Student: What surface does this antibody Fv cover on Killer protein from Betaproteobacteria? Here are the sequences.

Target: MVKTFRHKGLQKFFESGSLAGVQPHHAARLRMQLAALDTAQEIEDMSIPGFRLHPLKGREKGRWSIWVNGSWRLTFEFRDGDAYVLDYEDYH

Starting design: VH: QVQLVQSGAEVKKPGSSVKVSCKAFGGSISSFSISWVRQAPGQGLEWMGRIISMLGDINYAQKFQGRVTLIADKSTNTAYMELSSLRSEDTAVYYCAGFNNLLPDFPGSIWGQGTMVTVSS VL: DIQMTQSPSSLSASVGDRVTITCRASQGIDDDLAWYQQKPEKAPKSLIYAASILASGVPSRFSGSGSGTDFTLTISSLQPEDFATYYCQQNDSSVSTFGGGTKVEIK

Modelled complex:
Amino acid sequence: MVKTFRHKGLQKFFESGSLAGVQPHHAARLRMQLAALDTAQEIEDMSIPGFRLHPLKGREKGRWSIWVNGSWRLTFEFRDGDAYVLDYEDYH
Amino acid sequence: QVQLVQSGAEVKKPGSSVKVSCKAFGGSISSFSISWVRQAPGQGLEWMGRIISMLGDINYAQKFQGRVTLIADKSTNTAYMELSSLRSEDTAVYYCAGFNNLLPDFPGSIWGQGTMVTVSS
Amino acid sequence: DIQMTQSPSSLSASVGDRVTITCRASQGIDDDLAWYQQKPEKAPKSLIYAASILASGVPSRFSGSGSGTDFTLTISSLQPEDFATYYCQQNDSSVSTFGGGTKVEIK
């Protein structure tokens, strides 16, 4: 299940549907990716074609990344079927 | 389709408490942001508070702070609103409303049928 | 708390009329505004969220616009089933608030 957010705009998107803090053309994909995270039982459930799931390194060790669009990523910690500290980042 | 079904009407004396239930069918209560909204006879909608059980997030309107308690019980798939120290101006219909932005059909908020609470001496 | 000023408080209109209802927030709320329809002795029904997104099953004659502080609900051609009270709600703050409502009546 989705549990906590680092990104406030993504949190508002999840809670009320507000697009103010996300790229509006990412909305459909973010909904799909968040729904997948909410139902995932183990991290391998996120190995979906086109998501480009990979672990982060260095300062972000213990976090995972999936590709949203262009330079944008959805990043999170995942443990015991739950997703934590969700962030929505432009990696350009 | 998810539905919210509320407990039945109640008549209460001033100074007592009321606990209104809101049971989810066709989905998990934990997947929703649950708001509580009341409407006094002939009046508008008044937001009381919100619970997002999966996030552990509870917020109350300042007017109700200290008198209202919101609970979500995953084991019974039911949300509760408890209002204490009742007075005659608390006479209203009490609604629960659920929002889940991850639902594929975009239904907006889903509302319970309402619970009439009458506070009379 | 963010105050929501809804206007008019009531209006009379005929079937086929274009109806416009406004909501003003006391501070910026981005697009985090919802619209509801309520008929007598019924629970409210979701019309619009995020200022402009139609909820599933809502007829296309309903539309929402605005951002920041000023928001509008429009019914392009009023139908008999649209005579109801309409409410806006802001969800930008952790403490949400409703507008005072607009009653739409038969002229």

Tutor: It covers the N-terminal strand around M1 to F5, the helix from Q11 to S16, the following loop out to A20, and a helical face bearing R31, L34, A35 and D38. Antibody residues carry H: or L: and are numbered sequentially along each chain; unprefixed residues are the target's. All structures and binding changes here are a computational model's predictions, not measurements. Each mutant is compared with the incumbent, the best design so far.

Student: Take H:L55->R, H:F106->D and L:D31->Y. H:L55 in CDR-H2 lies against K3, F5 and E15, H:F106 in CDR-H3 has no steady contact, and L:D31 in CDR-L1 hydrogen-bonds to S18 and the L19 backbone.

Tutor: Predicted binding is much weaker, and the model cannot place the mutant reliably. Arginine may clash in charge with K3, and tyrosine may lose the aspartate's hydrogen bonds, but the effects cannot be separated.

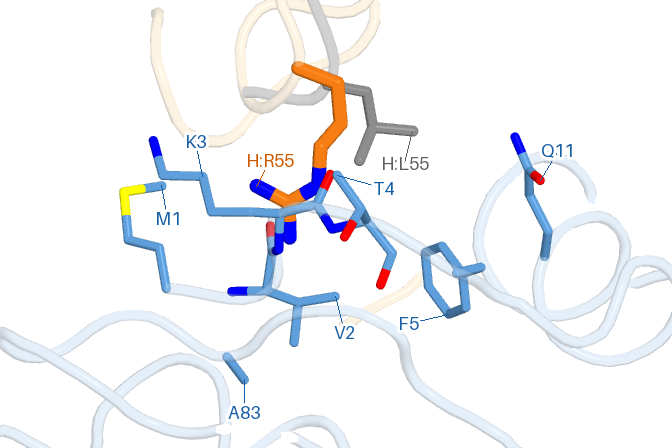
H:L55->R overlaid on the incumbent's pose near K3, F5 and Q11, with the old side chain gray, the new one orange and target residues blue. Each close-up shows one of several predicted models, with close polar atoms joined by dashes; the text follows the consensus of the predictions, so the two can differ.

Student: What about L:D31->G, L:D32->S and L:N91->K? L:D32 hydrogen-bonds to S16 and rests against S18, while L:N91 in CDR-L3 grazes K12 and S16.

Tutor: Computed binding goes down sharply, with no dependable pose. Removing two acids and adding a lysine near K12 could be electrostatically unfavorable, and glycine has no side chain to reach S18.

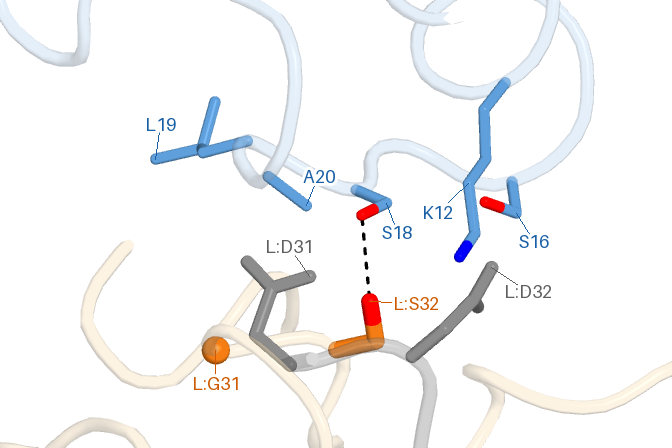
L:D32->S and L:D31->G beside K12, S16, S18 and L19.

Student: And H:F99->L, H:L102->G and L:D31->N? In CDR-H3, H:F99 covers E15 and S16, and H:L102 nestles among F14, L34, A35 and D38.

Tutor: This is expected to be a far weaker binder, and its placement is uncertain. Glycine would leave a largely nonpolar patch uncovered, though the other replacements may contribute.

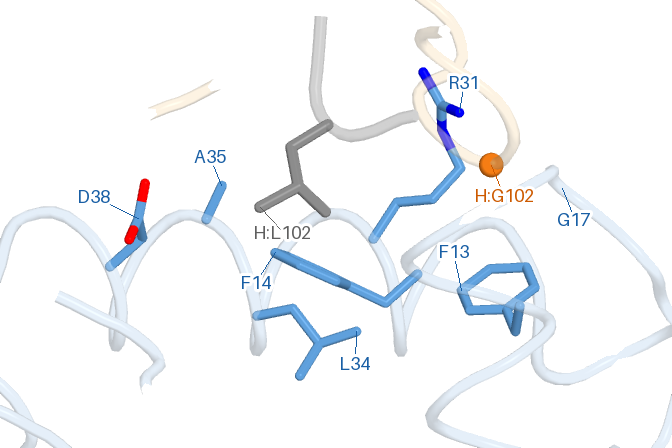
H:L102->G overlaid on the incumbent's pose, with F14, L34, A35 and D38.

Student: Consider H:D57->Y, H:N101->K and H:L103->Y. H:D57 in CDR-H2 sits near the like-charged E15. In CDR-H3, H:N101 hydrogen-bonds to R31 and the F13 backbone, and H:L103 brushes R31.

Tutor: The set is expected to reduce affinity greatly, and no clear binding mode emerges. A lysine beside R31 might cost more than any relief of repulsion near E15 could repay.

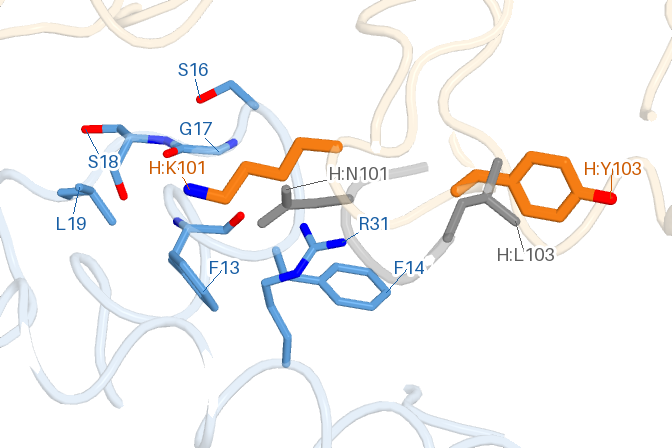
H:N101->K and H:L103->Y overlaid on the incumbent's pose near F13, G17 and R31.

Student: Suppose we combine H:F99->T, H:L103->R and L:D32->S, changing the contacts with E15, S16, S18 and R31.

Tutor: That is predicted to be strongly deleterious, with no trustworthy structure. Threonine offers less surface than the ring, and arginine brings positive charge toward R31; either could matter.

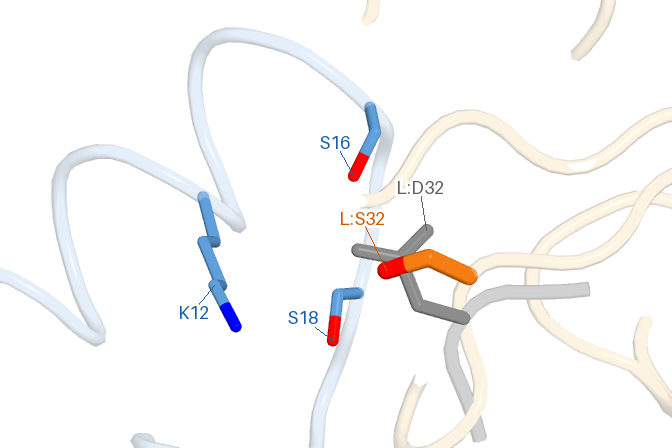
L:D32->S with K12, S16 and S18.

Student: How do H:N101->K, H:F106->V and L:D31->Y fare? The first and last residues hydrogen-bond to the target, while H:F106 makes no lasting contact.

Tutor: Computed binding falls steeply and the pose is unresolved. Disturbing the bonds at F13 and S18 together is a plausible cause, but this says little about the valine.

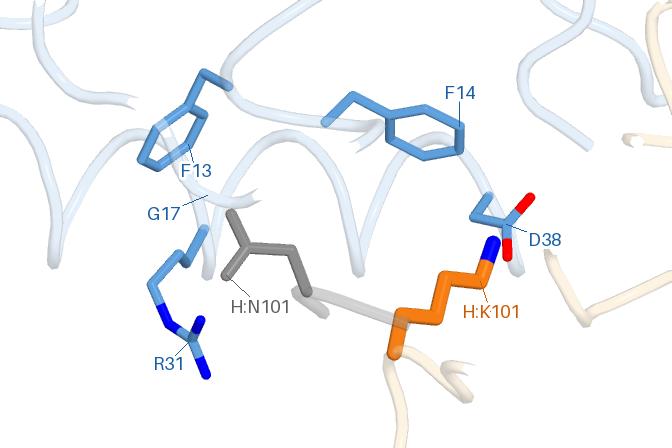
H:N101->K overlaid on the incumbent's pose beside F13, F14 and R31.

Student: What of H:I52->L, H:L55->A and L:D31->H? H:I52 in CDR-H2 leans on E15, as does H:L55, and L:D31 holds the S18 loop.

Tutor: Predicted binding is far weaker, without a settled orientation. Alanine probably cannot span K3, F5 and E15 as leucine does, and histidine changes both shape and charge at S18.

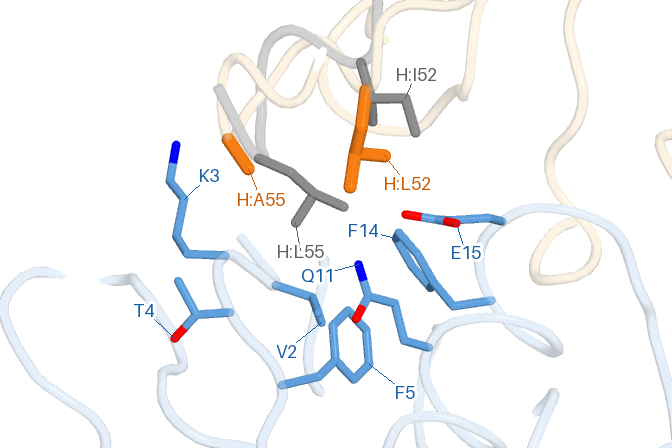
H:L55->A and H:I52->L near K3, F5, F14 and E15.

Student: Now H:N101->Q, H:L103->F and L:D92->E. The heavy-chain residues meet R31, and L:D92 in CDR-L3 holds K12 by a salt bridge and a backbone hydrogen bond.

Tutor: A large drop in affinity is predicted, and the model finds no convincing fit. Glutamine and glutamate preserve the chemistry but add a methylene, so reach may matter, unless the bulkier phenylalanine is responsible.

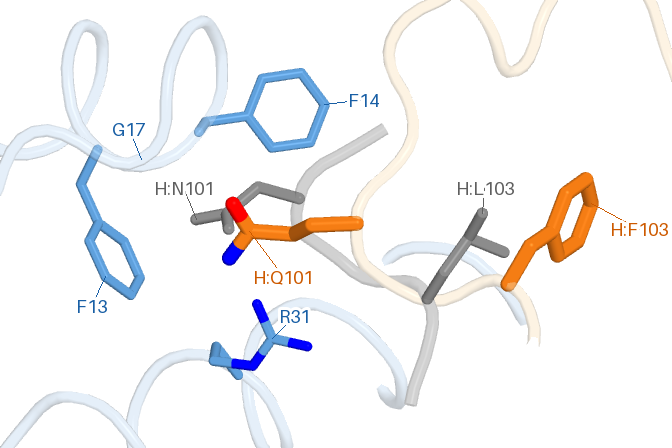
H:N101->Q and H:L103->F overlaid on the incumbent's pose near F13, G17 and R31.

Student: And H:F99->Y, H:L103->Q and L:D92->F, where the old residues touch E15 and S16, R31, and K12 respectively?

Tutor: Expect a much weaker binder, with its position in doubt. Phenylalanine cannot form the K12 salt bridge, and the tyrosine hydroxyl may crowd the helix end.

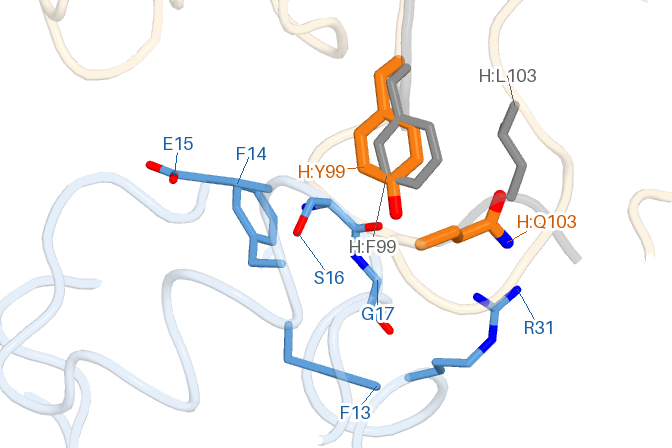
H:F99->Y and H:L103->Q overlaid on the incumbent's pose near E15, S16 and R31.

Student: What about L:D30->N, L:I53->L and L:N91->Q? L:D30 in CDR-L1 touches A20, L:I53 in CDR-L2 touches L19, and L:N91 skims K12 and S16.

Tutor: These are expected to reduce affinity severely, leaving no reliable complex. The replacements are conservative, and the old contacts do not explain so large a loss.

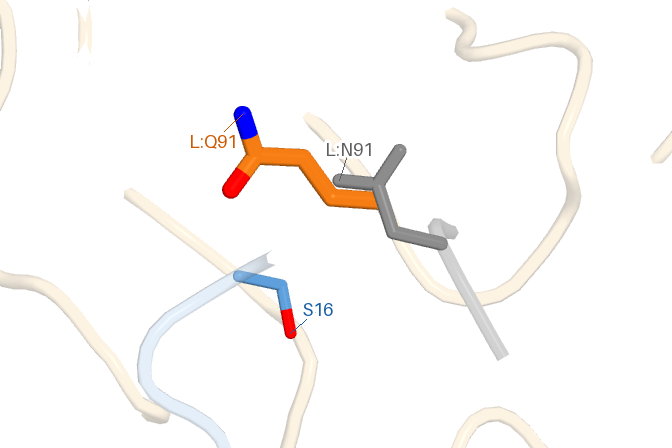
L:N91->Q beside S16.

Student: Take H:F99->W, H:L102->G and L:D92->P, at the contacts with E15, the F14 patch and K12.

Tutor: Computed binding goes far down, and the docking is uncertain. Tryptophan may be too large, glycine strips away nonpolar contact, and proline removes the charge while constraining the backbone. Any of these might suffice.

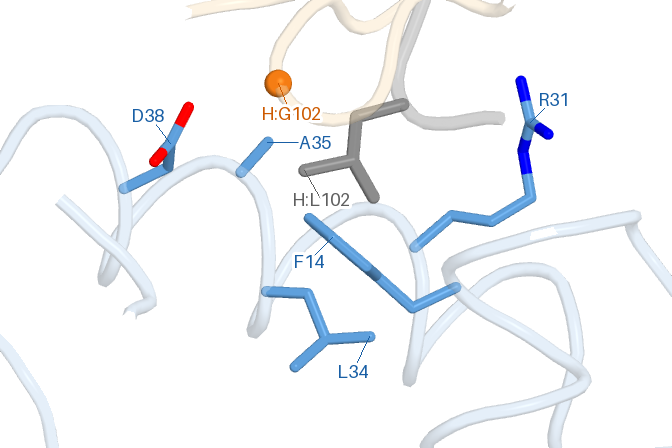
H:L102->G overlaid on the incumbent's pose, with F14, R31, L34 and A35.

Student: What does H:F106->Y do alone? The phenylalanine has no consistent partner on the target.

Tutor: It is expected to enhance affinity, and this mutant becomes the incumbent. The tyrosine lies against R31 and hydrogen-bonds to it, so the added hydroxyl likely helps. Elsewhere, H:F99 gains contact with G17 and L:D32 forms a salt bridge with K12, while H:L102 loses touch with D38.

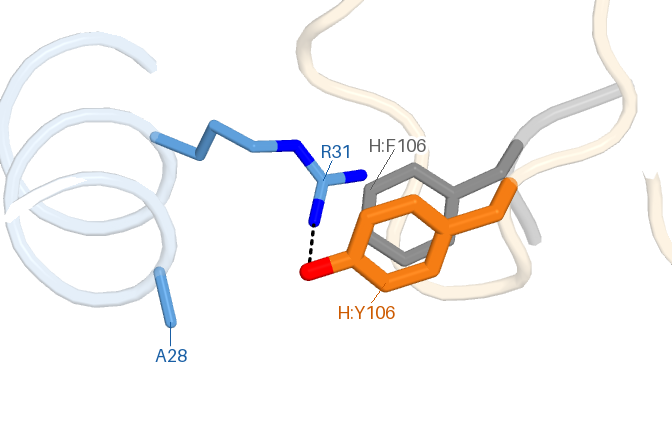
H:F106->Y with A28 and R31.

Student: From there, how about H:L102->W, L:D31->W and L:D32->N? H:L102 now contacts F14, R31, L34 and A35, L:D31 bonds to S18 and L19, and L:D32 to K12 and S16.

Tutor: Predicted binding is much weaker, with no credible pose. Two tryptophans may simply not fit where much smaller side chains sit.

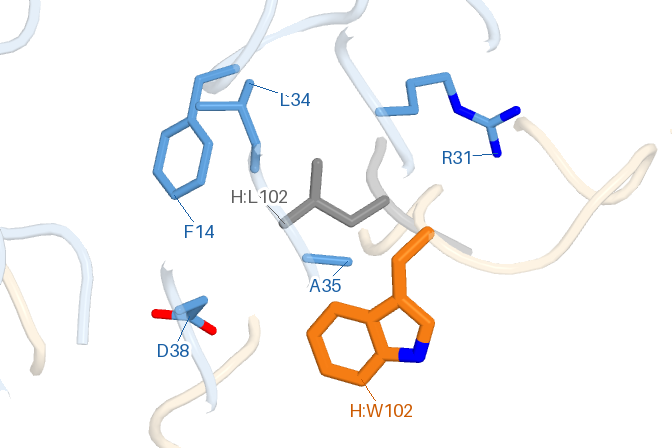
H:L102->W overlaid on the incumbent's pose among F14, R31, L34 and A35.

Student: And H:S31->I, H:F99->Y and L:D92->E? H:S31 in CDR-H1 just reaches D38, H:F99 covers E15 through G17, and L:D92 pairs with K12.

Tutor: The combination is predicted to be highly deleterious, and its placement is unclear. The tyrosine and glutamate each appear in earlier mutants with large predicted losses, which suggests tight spatial limits, but neither is isolated.

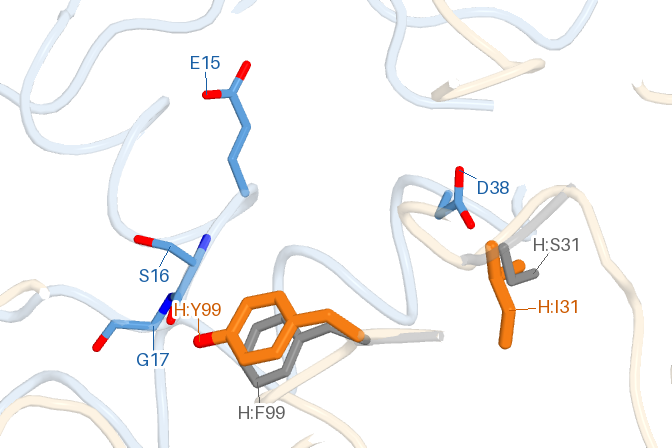
H:F99->Y and H:S31->I overlaid on the incumbent's pose near E15, S16, G17 and D38.

Student: Consider H:M54->S, L:D32->G and L:S94->T. H:M54 in CDR-H2 rests on M1 and F14, L:D32 bonds to K12 and S16, and L:S94 in CDR-L3 has no steady contact.

Tutor: This is expected to be a much stronger binder, and it takes over as the incumbent with all three replacements. The serine lightly touches M1, V2, K3 and F14; the glycine and threonine make no persistent contact. The contacts do not explain the gain. Smaller residues might let the loops settle better, but no single replacement earns the credit. Evidently the side-chain bonds of L:D32 are dispensable in this setting.

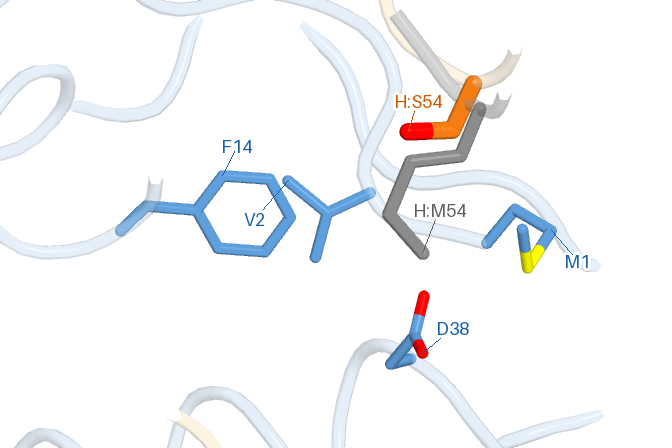
H:M54->S near M1, V2 and F14.

Student: What about H:D57->E alone, given that the aspartate is close to E15?

Tutor: It is predicted to be neutral, so the incumbent stays. The glutamate hydrogen-bonds to Q11, and H:R50 gains a salt bridge with E15. Like charges remain close together, however, which may offset the new bonds.

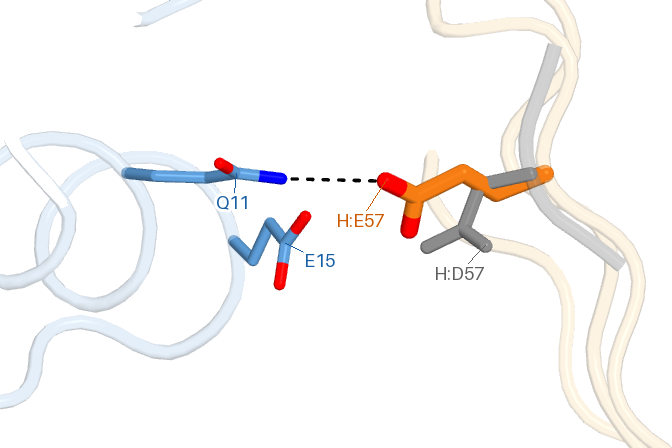
H:D57->E with Q11 and E15.

Student: Take H:D57->T, H:P104->V and H:Y106->Q. H:D57 still neighbors E15, H:P104 in CDR-H3 has no steady contact, and H:Y106 lies against R31 and hydrogen-bonds to it.

Tutor: Computed binding goes up, making this the new incumbent. Valine now rests against R31, while threonine and glutamine have no regular partners. Removing the acid near E15 may relieve repulsion, and valine may compensate for the lost tyrosine contact, though their shares are unknown.

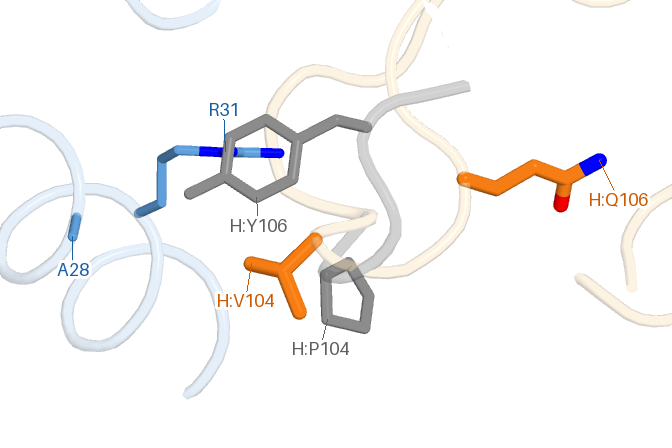
H:Y106->Q and H:P104->V with A28 and R31.

Student: And H:N101->K by itself? The asparagine hydrogen-bonds to the F13 backbone, touches G17 and R31, and bonds to R31 through its own backbone.

Tutor: It is expected to reduce affinity drastically, and the model no longer settles on a pose. Here the lysine alone is responsible. It is probably too long to preserve the F13 bond and places positive charge beside R31. That could also account for the earlier losses involving this replacement.

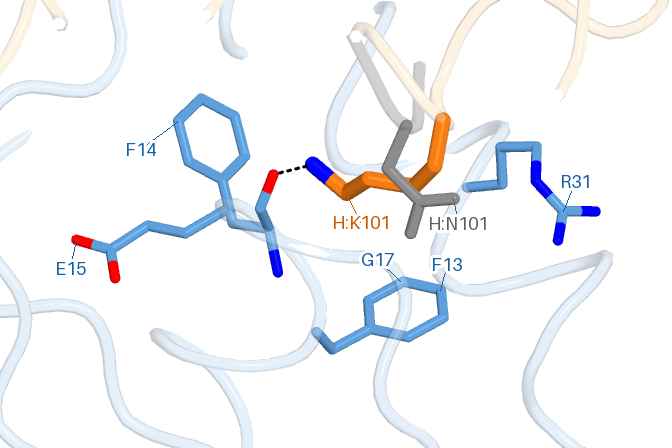
H:N101->K overlaid on the incumbent's pose near F13, G17 and R31.

Student: Which design comes out best overall?

Tutor: The incumbent carrying H:M54->S, H:D57->T, H:P104->V, H:F106->Q, L:D32->G and L:S94->T. Its predicted binding is far stronger than the starting design's, and its interface is modelled with confidence.

Final design: VH: QVQLVQSGAEVKKPGSSVKVSCKAFGGSISSFSISWVRQAPGQGLEWMGRIISSLGTINYAQKFQGRVTLIADKSTNTAYMELSSLRSEDTAVYYCAGFNNLLVDQPGSIWGQGTMVTVSS VL: DIQMTQSPSSLSASVGDRVTITCRASQGIDDGLAWYQQKPEKAPKSLIYAASILASGVPSRFSGSGSGTDFTLTISSLQPEDFATYYCQQNDSTVSTFGGGTKVEIK

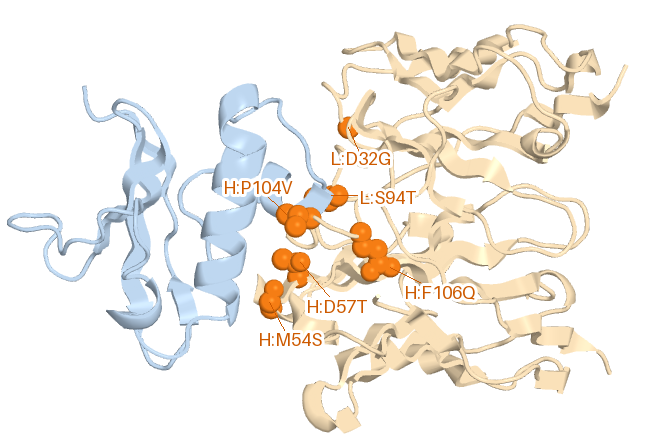
The whole final complex, with the target pale blue, the binder pale orange and side chains that differ from the start as orange spheres.

Student: So what does this target want from a binder?

Tutor: The predictions favor a compact, neutral amide at H:N101 for the F13 backbone, flanked by hydrophobic residues: H:F99 over E15 to G17, and H:L102 against F14, L34 and A35. Aliphatic H:I52 and H:L55 cover E15, with the leucine extending to K3, F5 and F14. On the light chain, short acids suit L:D31 at S18 and L19 and L:D92 at K12, supported by L:D30 against A20 and the framework residue L:Y49 against G17. Apart from H:N101, these preferences rest on modelled contacts and combined replacements.

Gains come around that core: small residues at H:S54 and L:G32, an uncharged H:T57 near E15, and contact with R31 from either H:Y106 or H:V104, with only the tyrosine assessed alone. The predictions argue most clearly against lysine in place of H:N101, and more tentatively against an acid beside E15, resizing the central hydrophobic residues, or giving up the aspartates at L:D31 and L:D92.